# Reading a nanobody interface with a YgjP-like metallopeptidase

The target is a bacterial YgjP-like metallopeptidase domain-containing protein.

Target sequence: MKQEVKTTKQHFKRWTDDEEMRWSVQQWATRMGVKIPNIRFQMMENQWGTMTPSGWLALDPMLLTMPKELGEYVIVHELTHLLAPNHGKIFKLFLYAYMPDWEEREQKLQGYSTPRA

Starting nanobody, numbered sequentially along the chain: QVQLVESGGGLVQAGGSLRLSCAASGSISSRFLMGWYRQAPGKQRELVAAILYNGITDYADSVKGRFTISRDNAKNTVYLQMNSLKPGDTAVYYCNLISWGVTSINEYWGQGTQVTVSS

Here is the predicted structure of the unmutated complex.
Amino acid sequence: MKQEVKTTKQHFKRWTDDEEMRWSVQQWATRMGVKIPNIRFQMMENQWGTMTPSGWLALDPMLLTMPKELGEYVIVHELTHLLAPNHGKIFKLFLYAYMPDWEEREQKLQGYSTPRA
Amino acid sequence: QVQLVESGGGLVQAGGSLRLSCAASGSISSRFLMGWYRQAPGKQRELVAAILYNGITDYADSVKGRFTISRDNAKNTVYLQMNSLKPGDTAVYYCNLISWGVTSINEYWGQGTQVTVSS
């Protein structure tokens, strides 16, 4: 049985499918001037995405059910690891440069938990 | 390929000022981050200030309001204006360049310039 999480908030953009998210990864990588990573969708317990040393971007498919801006934040966050591996000041400088509202999106994302956890 | 040449270090009394310069030789990508790091004896190297290719800057909390990073695009040179210097600012200051594109990311370091602030 399929079950959609409905939100009461109007005008939040939503993902249509996983191909739209793959396109968004390509667009963000191009904007940031980094290599477009290979993408896999993978359910994860304690994180929404990760970048492997081999250049794979793993994304939790639950992101597809959330407001688009949260998946975009996860994408930009993980692509930023290609520029700055640590979450120090340089990492945050890059995040701010490409996504000035990143802190707001992170806070909203923290309000979600995976149903399998 | 790319060399970074620092200048402007020296000995100064507390409360004084110095201006560091870092010139990048060679061709660099249109996407880059330039900055200054410092390392005092027995301490780890720490970021002091950085400037991104689009002009966005960041500073260590300990230098905000006293230090200013700026850039001369025509000369591929960054500057660090250091005002109201304190003995705790004594360190070797290193210029750093990160330059990237779709095929690679390259990091370059200068050899460092000594800044000594006497009390």

Nothing here is measured in a lab: the structures are computed, and each effect is judged by how a prediction model rates the interface.

## 1. What happens when valine replaces Tyr53?

The binder's Tyr53, in CDR2, hydrogen-bonds to the target's Tyr98. The calculation strongly disfavors p.Tyr53Val, and the starting design remains the running best. The model cannot place this variant with confidence. Valine has neither the reach nor the hydroxyl of tyrosine, and either loss might matter.

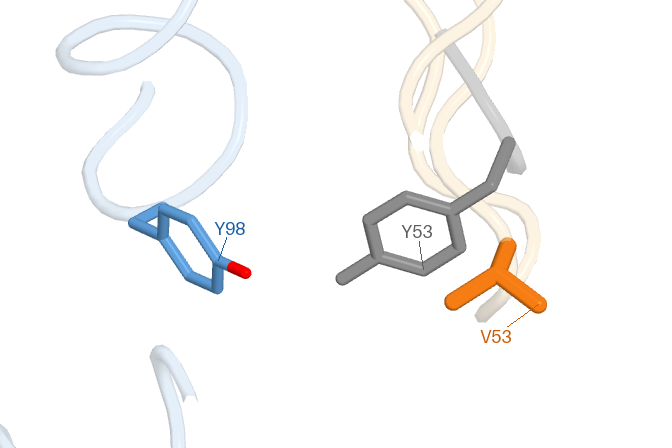
The p.Tyr53Val substitution beside the target's Tyr98, with the old side chain in gray, the new one in orange and target residues in blue. Here and below, any dashes link polar atoms that lie close in one sampled model; the text follows the consensus of the predictions, so the two can differ.

## 2. What does isoleucine do at positions 33 and 101?

This variant combines p.Leu33Ile in CDR1 with p.Gly101Ile in CDR3. Leu33 rests against the target's helical Ile90, Leu93 and Phe94, while Gly101 brushes its Gly33 and Val34.

The pair is predicted to be very harmful and is dropped. No reliable pose emerges. Branching near the backbone could spoil the fit at 33, or bulk could constrain the loop at 101.

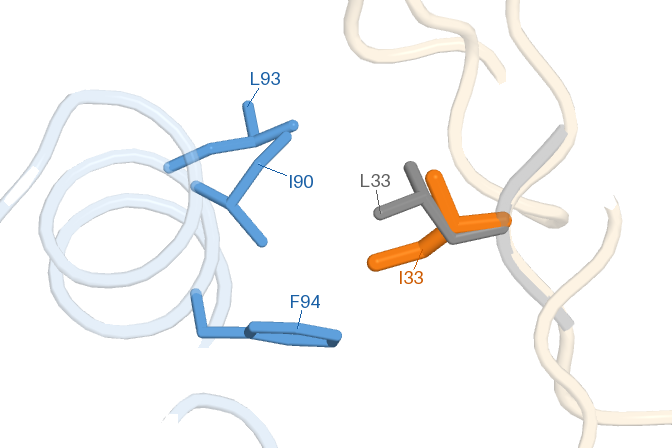
The p.Leu33Ile substitution, overlaid on the earlier design's pose, with the target's Ile90, Leu93 and Phe94.

## 3. How does phenylalanine compare with Tyr53?

With p.Tyr53Phe, the binder keeps its ring but loses the hydroxyl of a side chain that hydrogen-bonds to the target's Tyr98. This is strongly disfavored by the calculation, so tyrosine stays. Again the model finds no convincing pose, suggesting that the starting design, at least, leans on that bond.

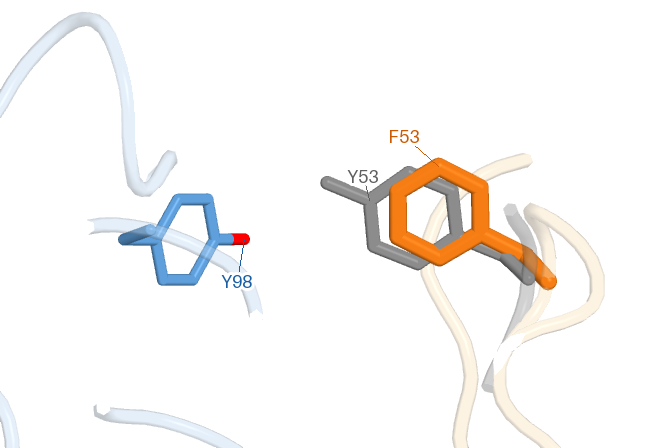
The p.Tyr53Phe substitution, superimposed on the earlier design's pose, near the target's Tyr98.

## 4. What follows from changing Arg31 and Val102?

Here p.Arg31Asn in CDR1 accompanies p.Val102Pro in CDR3. The binder's Arg31 hydrogen-bonds to the backbone of the target's own Arg31 and lies against its Met32 and Gly33. Val102 skims the target loop from Gly33 to Lys35.

The calculation favors the pair, which becomes the running best. Asn31 only grazes target Gly33, and Pro102 keeps valine's light contacts. The binder's Trp100 gains packing on Gly33, while its Ile105 loses packing on target Leu83. Proline may steady CDR3, or removing arginine may ease charge repulsion, but neither substitution can be credited alone.

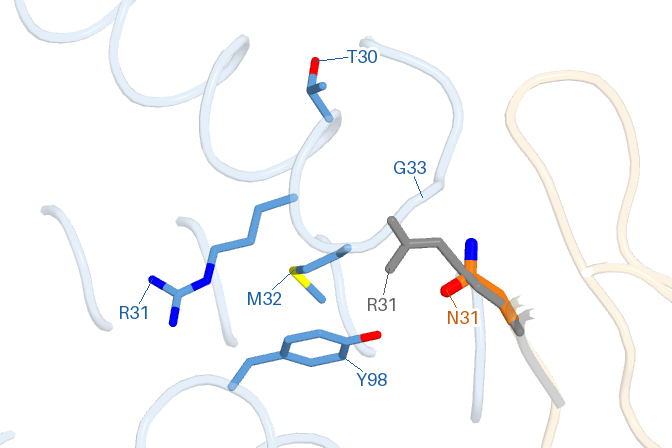
The p.Arg31Asn substitution with the target's Thr30, Arg31, Met32, Gly33 and Tyr98.

## 5. Are leucine and isoleucine interchangeable at 52?

The CDR2 substitution p.Leu52Ile reshapes a side chain that sits against the target's Phe94. It is predicted to be very harmful, and leucine is retained. Ile52 touches both Leu93 and Phe94 on the target, but the pose shifts. Moving the branch toward the backbone probably changes how the binder seats on this helix.

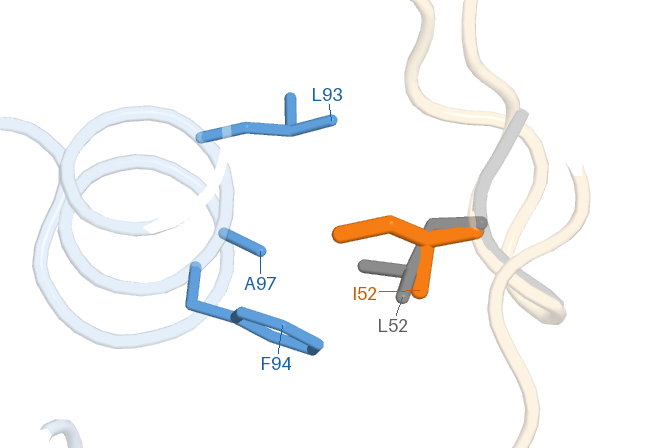
The p.Leu52Ile substitution near the target's Leu93, Phe94 and Ala97.

## 6. What does a longer acid do at 58?

Asp58 in CDR2 forms a salt bridge with the target's Lys89 and contacts its Leu93. Lengthening it through p.Asp58Glu is predicted to be helpful, and this variant takes over as the running best.

Glu58 packs against both residues, while the salt bridge to Lys89 passes to the binder's framework Asp61. The binder's Ile56 also gains contact with Leu93. The extra methylene seems to improve packing while Lys89 keeps an acidic partner.

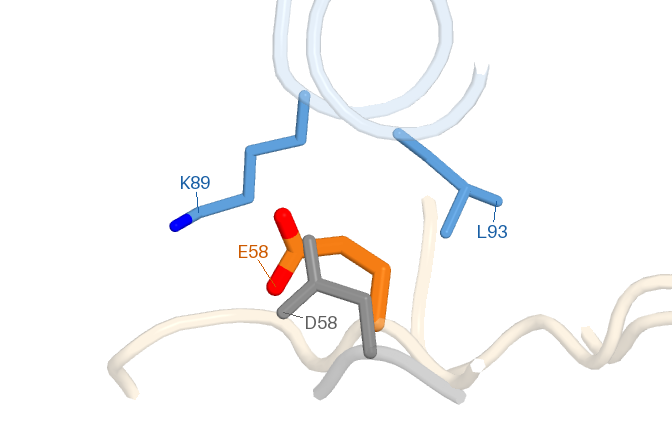
The p.Asp58Glu substitution with the target's Lys89 and Leu93.

## 7. What about valine at 56 and glutamate at 103?

This variant pairs p.Ile56Val in CDR2 with p.Thr103Glu in CDR3. Ile56 covers the target's Leu93, Tyr96 and Ala97, whereas Thr103 has no consistent partner.

Together they are predicted to be harmless but bring no gain, so the running best stands. Val56 keeps the same contacts, Glu103 finds no lasting ones, and the binder's Leu33 and Leu52 pick up Leu93. A smaller hydrophobic side chain apparently suffices at 56.

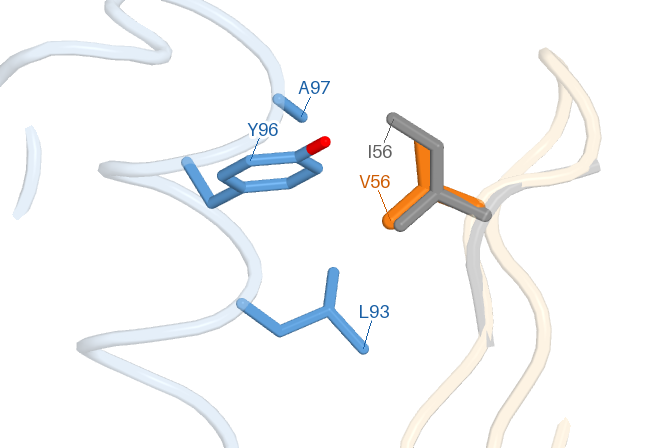
The p.Ile56Val substitution with the target's Leu93, Tyr96 and Ala97.

## 8. How does CDR2 respond to changes at 50 and 54?

The substitutions are p.Ala50Pro and p.Asn54Glu. Ala50 lightly touches the target's Ile90 and Leu93, and Asn54 makes no stable contact.

The calculation disfavors this variant, and it is set aside. Pro50 packs against both target residues and the binder's Leu52 gains Leu93, while Glu54 stays unengaged. However, the binder's Leu47 loses its packing on target Lys89, and Tyr53 its hydrogen bond to Tyr98. Proline might distort the backbone leading into CDR2, though glutamate could also contribute.

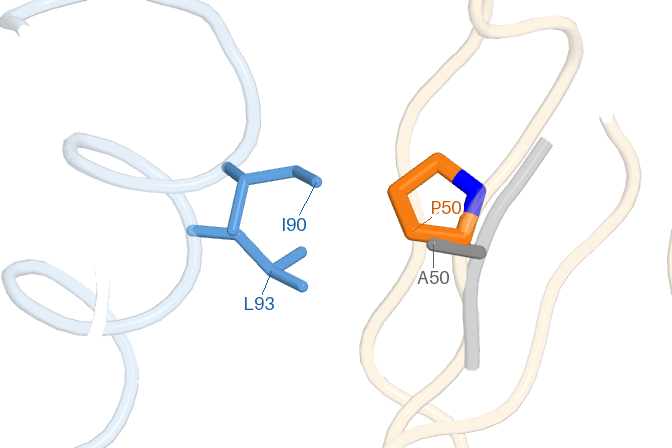
The p.Ala50Pro substitution beside the target's Ile90 and Leu93.

## 9. What do glutamine at 53 and leucine at 56 change?

With p.Tyr53Gln and p.Ile56Leu, both the hydrogen-bond partner of target Tyr98 and the side chain over target Leu93, Tyr96 and Ala97 are replaced.

The combination is predicted to be neutral and is not adopted. Gln53 only brushes Tyr98, and Leu56 keeps Tyr96 and Ala97 but leaves Leu93. The hydrogen bond therefore looks dispensable here, perhaps because the substitutions already adopted steady the pose.

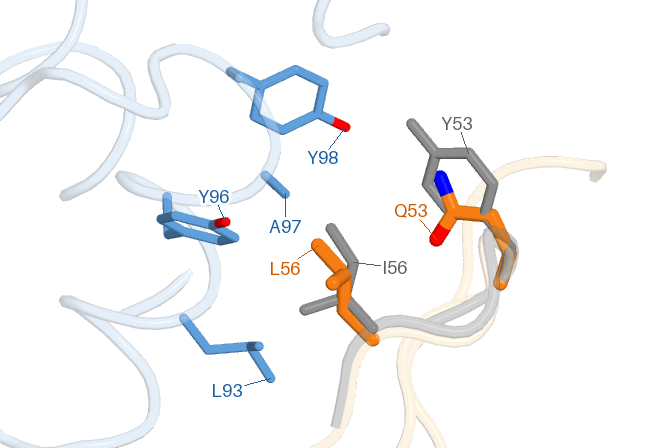
The p.Ile56Leu and p.Tyr53Gln substitutions with the target's Leu93, Tyr96, Ala97 and Tyr98.

## 10. Does size matter at position 105?

In the running best, CDR3's Ile105 leans on the target's Leu82. Trimming it with p.Ile105Val is predicted to be harmless, though no better, and isoleucine stays. Val105 makes only glancing contact with target Leu82 and Leu83, so close packing here probably contributes little.

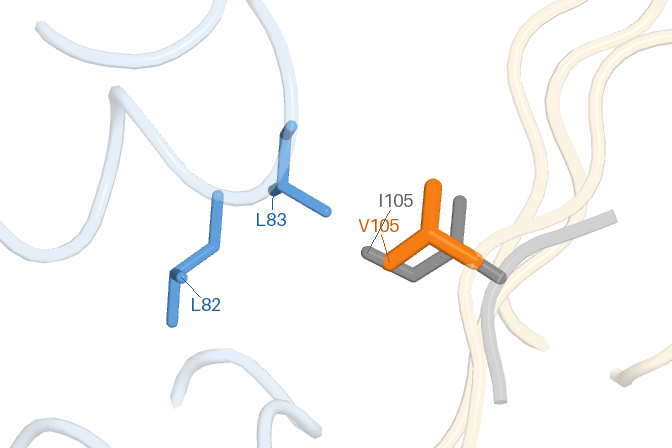
The p.Ile105Val substitution near the target's Leu82 and Leu83.

## 11. What comes of larger side chains at 54 and 101?

Next come p.Asn54Trp and p.Gly101Glu. Asn54 has no regular target contact, and Gly101 skims the target's Gly33, Val34 and Lys35.

This variant is heavily disfavored by the calculation and is discarded. Trp54 lands on target Ala97 and Tyr98, while the binder's Tyr53 loses its hydrogen bond. Glu101 grazes only Gly33, against which the binder's Pro102 now packs. The bulky tryptophan may disturb the fit around Tyr98, but its effect cannot be separated from glutamate's.

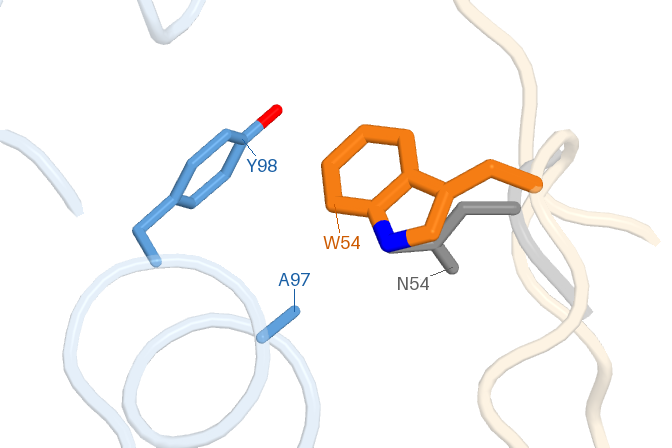
The p.Asn54Trp substitution with the target's Ala97 and Tyr98.

## 12. How does Phe53 fare alongside Thr101?

Now p.Tyr53Phe returns with p.Gly101Thr, altering the binder's hydrogen bond to target Tyr98 and its light touch on the Gly33 to Lys35 loop.

The calculation neither favors nor disfavors the pair, leaving the running best in place. Phe53 brushes Tyr98, Thr101 brushes Gly33, and the binder's Pro102 settles against Gly33. Phenylalanine was very harmful in the starting design's prediction, so its effect seems to depend on the surrounding sequence.

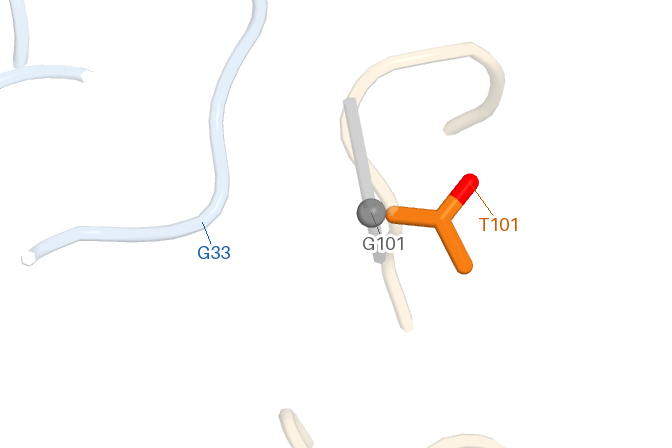
The p.Gly101Thr substitution beside the target's Gly33.

## 13. What is the ring at 59 doing?

Tyr59 in CDR2 makes only slight contact with the target's Lys89. The substitution p.Tyr59Gln is predicted to make little difference and is not carried forward. Glutamine touches Lys89 just as lightly, which suggests that the ring does little for this interface.

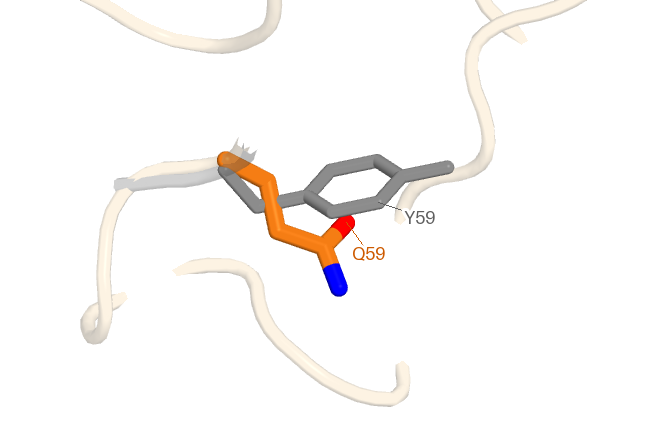
The p.Tyr59Gln substitution, with no target residue close enough to be drawn.

## 14. How does Phe53 fare alongside Asn101?

This time p.Tyr53Phe is joined by p.Gly101Asn. The original residues again hydrogen-bond to target Tyr98 and skim the target's Gly33 loop, respectively.

The variant is predicted to be harmless without displacing the running best. Phe53 and Asn101 lightly touch Tyr98 and Gly33, and the binder's Pro102 gains packing on Gly33. The resemblance to variant 12 suggests that position 101 has room for modest polar side chains.

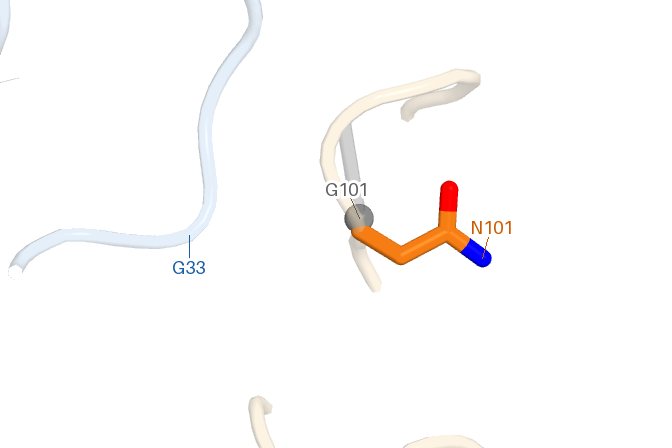
The p.Gly101Asn substitution next to the target's Gly33.

## 15. What does serine do at 58 and 101?

The variant carries p.Glu58Ser and p.Gly101Ser. Glu58 lies against the target's Lys89 and Leu93, while Gly101 sits lightly on its Gly33 loop.

The predicted harm is large, and neither substitution is kept. Ser58 retains Leu93 but loses Lys89, and Ser101 grazes only Gly33. Since threonine and asparagine are tolerated at 101, the likelier cause is the loss of length and negative charge at 58.

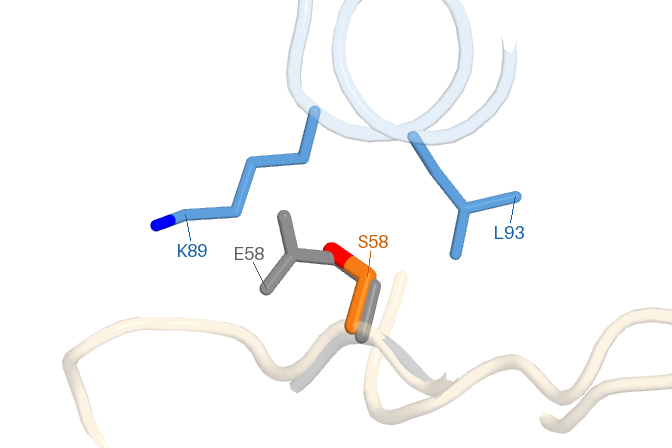
The p.Glu58Ser substitution with the target's Lys89 and Leu93.

## 16. What about leucine at 53 and methionine at 56?

Here p.Tyr53Leu replaces the residue bonded to target Tyr98, and p.Ile56Met the one covering target Leu93, Tyr96 and Ala97.

The pair is disfavored by the calculation, so the running best holds. Leu53 has no lasting target contact, and Met56 gives up Leu93, which the binder's Leu52 picks up. Variant 9 also loses Leu93 at position 56 without penalty, so disengagement from Tyr98 may matter more, although methionine's flexibility could play a part.

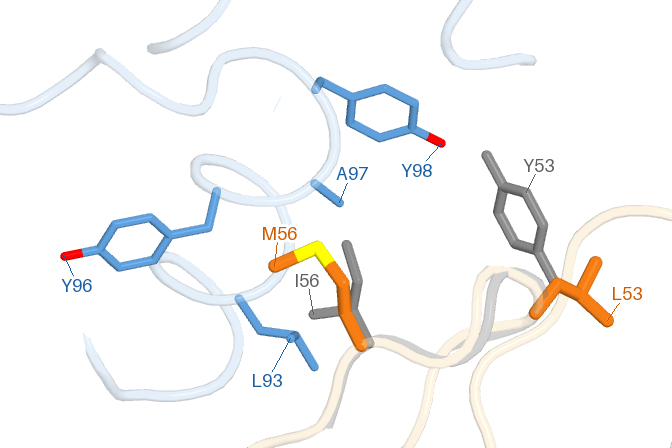
The p.Ile56Met and p.Tyr53Leu substitutions with the target's Leu93, Tyr96, Ala97 and Tyr98.

## 17. What happens with smaller side chains at 56 and 100?

This variant combines p.Ile56Val with p.Trp100Leu. Ile56 contacts the target's Leu93, Tyr96 and Ala97. Trp100, in CDR3, hydrogen-bonds to the backbone of target Met32 and nestles against Gly33, Leu83 and Phe94.

The calculation strongly disfavors the combination, and it is dropped. The model gives no dependable pose. Because Val56 is tolerated in variant 7, suspicion falls on Leu100, which lacks both the indole's broad surface and its hydrogen-bond donor.

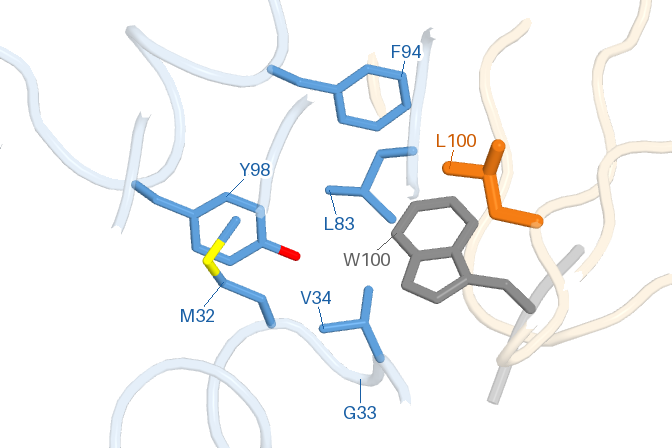
The p.Trp100Leu substitution with the target's Met32, Gly33, Val34, Leu83, Phe94 and Tyr98.

## 18. What does a positive charge do at 101?

On its own, p.Gly101Lys adds a long, basic side chain where glycine skims the target's Gly33, Val34 and Lys35. It is predicted to be harmless but offers no advantage, so glycine stays. Lys101 just touches Gly33, and the binder's Pro102 packs there too. Size alone at 101 therefore seems an unlikely explanation for variants 2 and 11.

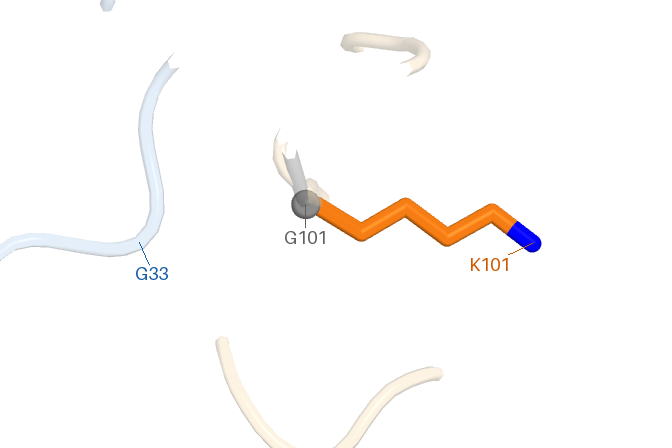
The p.Gly101Lys substitution near the target's Gly33.

## The best design and what the predictions favor

The overall best is variant 6, carrying p.Arg31Asn, p.Asp58Glu and p.Val102Pro. The calculation strongly favors it over the start and models its interface with confidence.

Final sequence: QVQLVESGGGLVQAGGSLRLSCAASGSISSNFLMGWYRQAPGKQRELVAAILYNGITEYADSVKGRFTISRDNAKNTVYLQMNSLKPGDTAVYYCNLISWGPTSINEYWGQGTQVTVSS

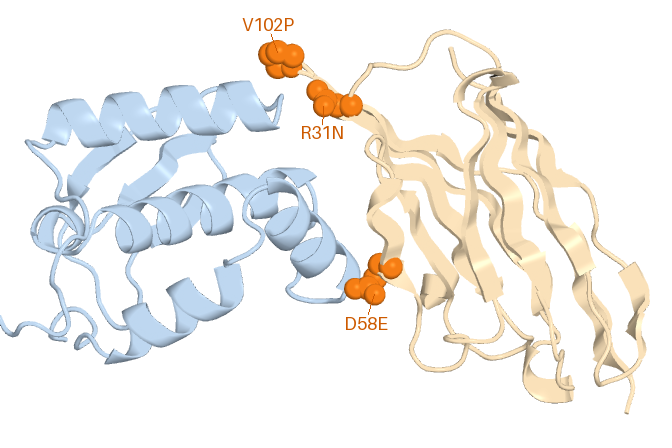
The whole final complex, with the target in pale blue, the binder in pale orange and the side chains that differ from the start as orange spheres.

The predictions favor hydrophobic cover for the target's helical face from Ile90 to Ala97, supplied by the binder's Leu33, Leu47, Leu52 and Ile56. Shape matters at 52, where leucine is preferred to isoleucine, while 56 also accepts valine or leucine. Trp100 appears to be an anchor, with a large ring that spans target Leu83 and Phe94 and bonds to the Met32 backbone.

Near the target's Lys89, the model prefers acidic residues: Glu58 for packing and Asp61 for the salt bridge. The binder's Lys64 remains close to that lysine, an untested source of possible repulsion. Tyrosine is the safest choice at 53, facing target Tyr98, although glutamine and phenylalanine are tolerated in some later combinations. Asn31 and Pro102 are favored as a pair, and positions 59, 101, 103 and 105 have some latitude.

The predictions argue against isoleucine at 52 and, less directly, against shrinking Trp100 or Glu58 or placing valine or leucine at 53. Paired substitutions also advise caution with Ile33, Pro50 and Trp54. Extra contacts are no guarantee, since several variants gain packing and are still disfavored.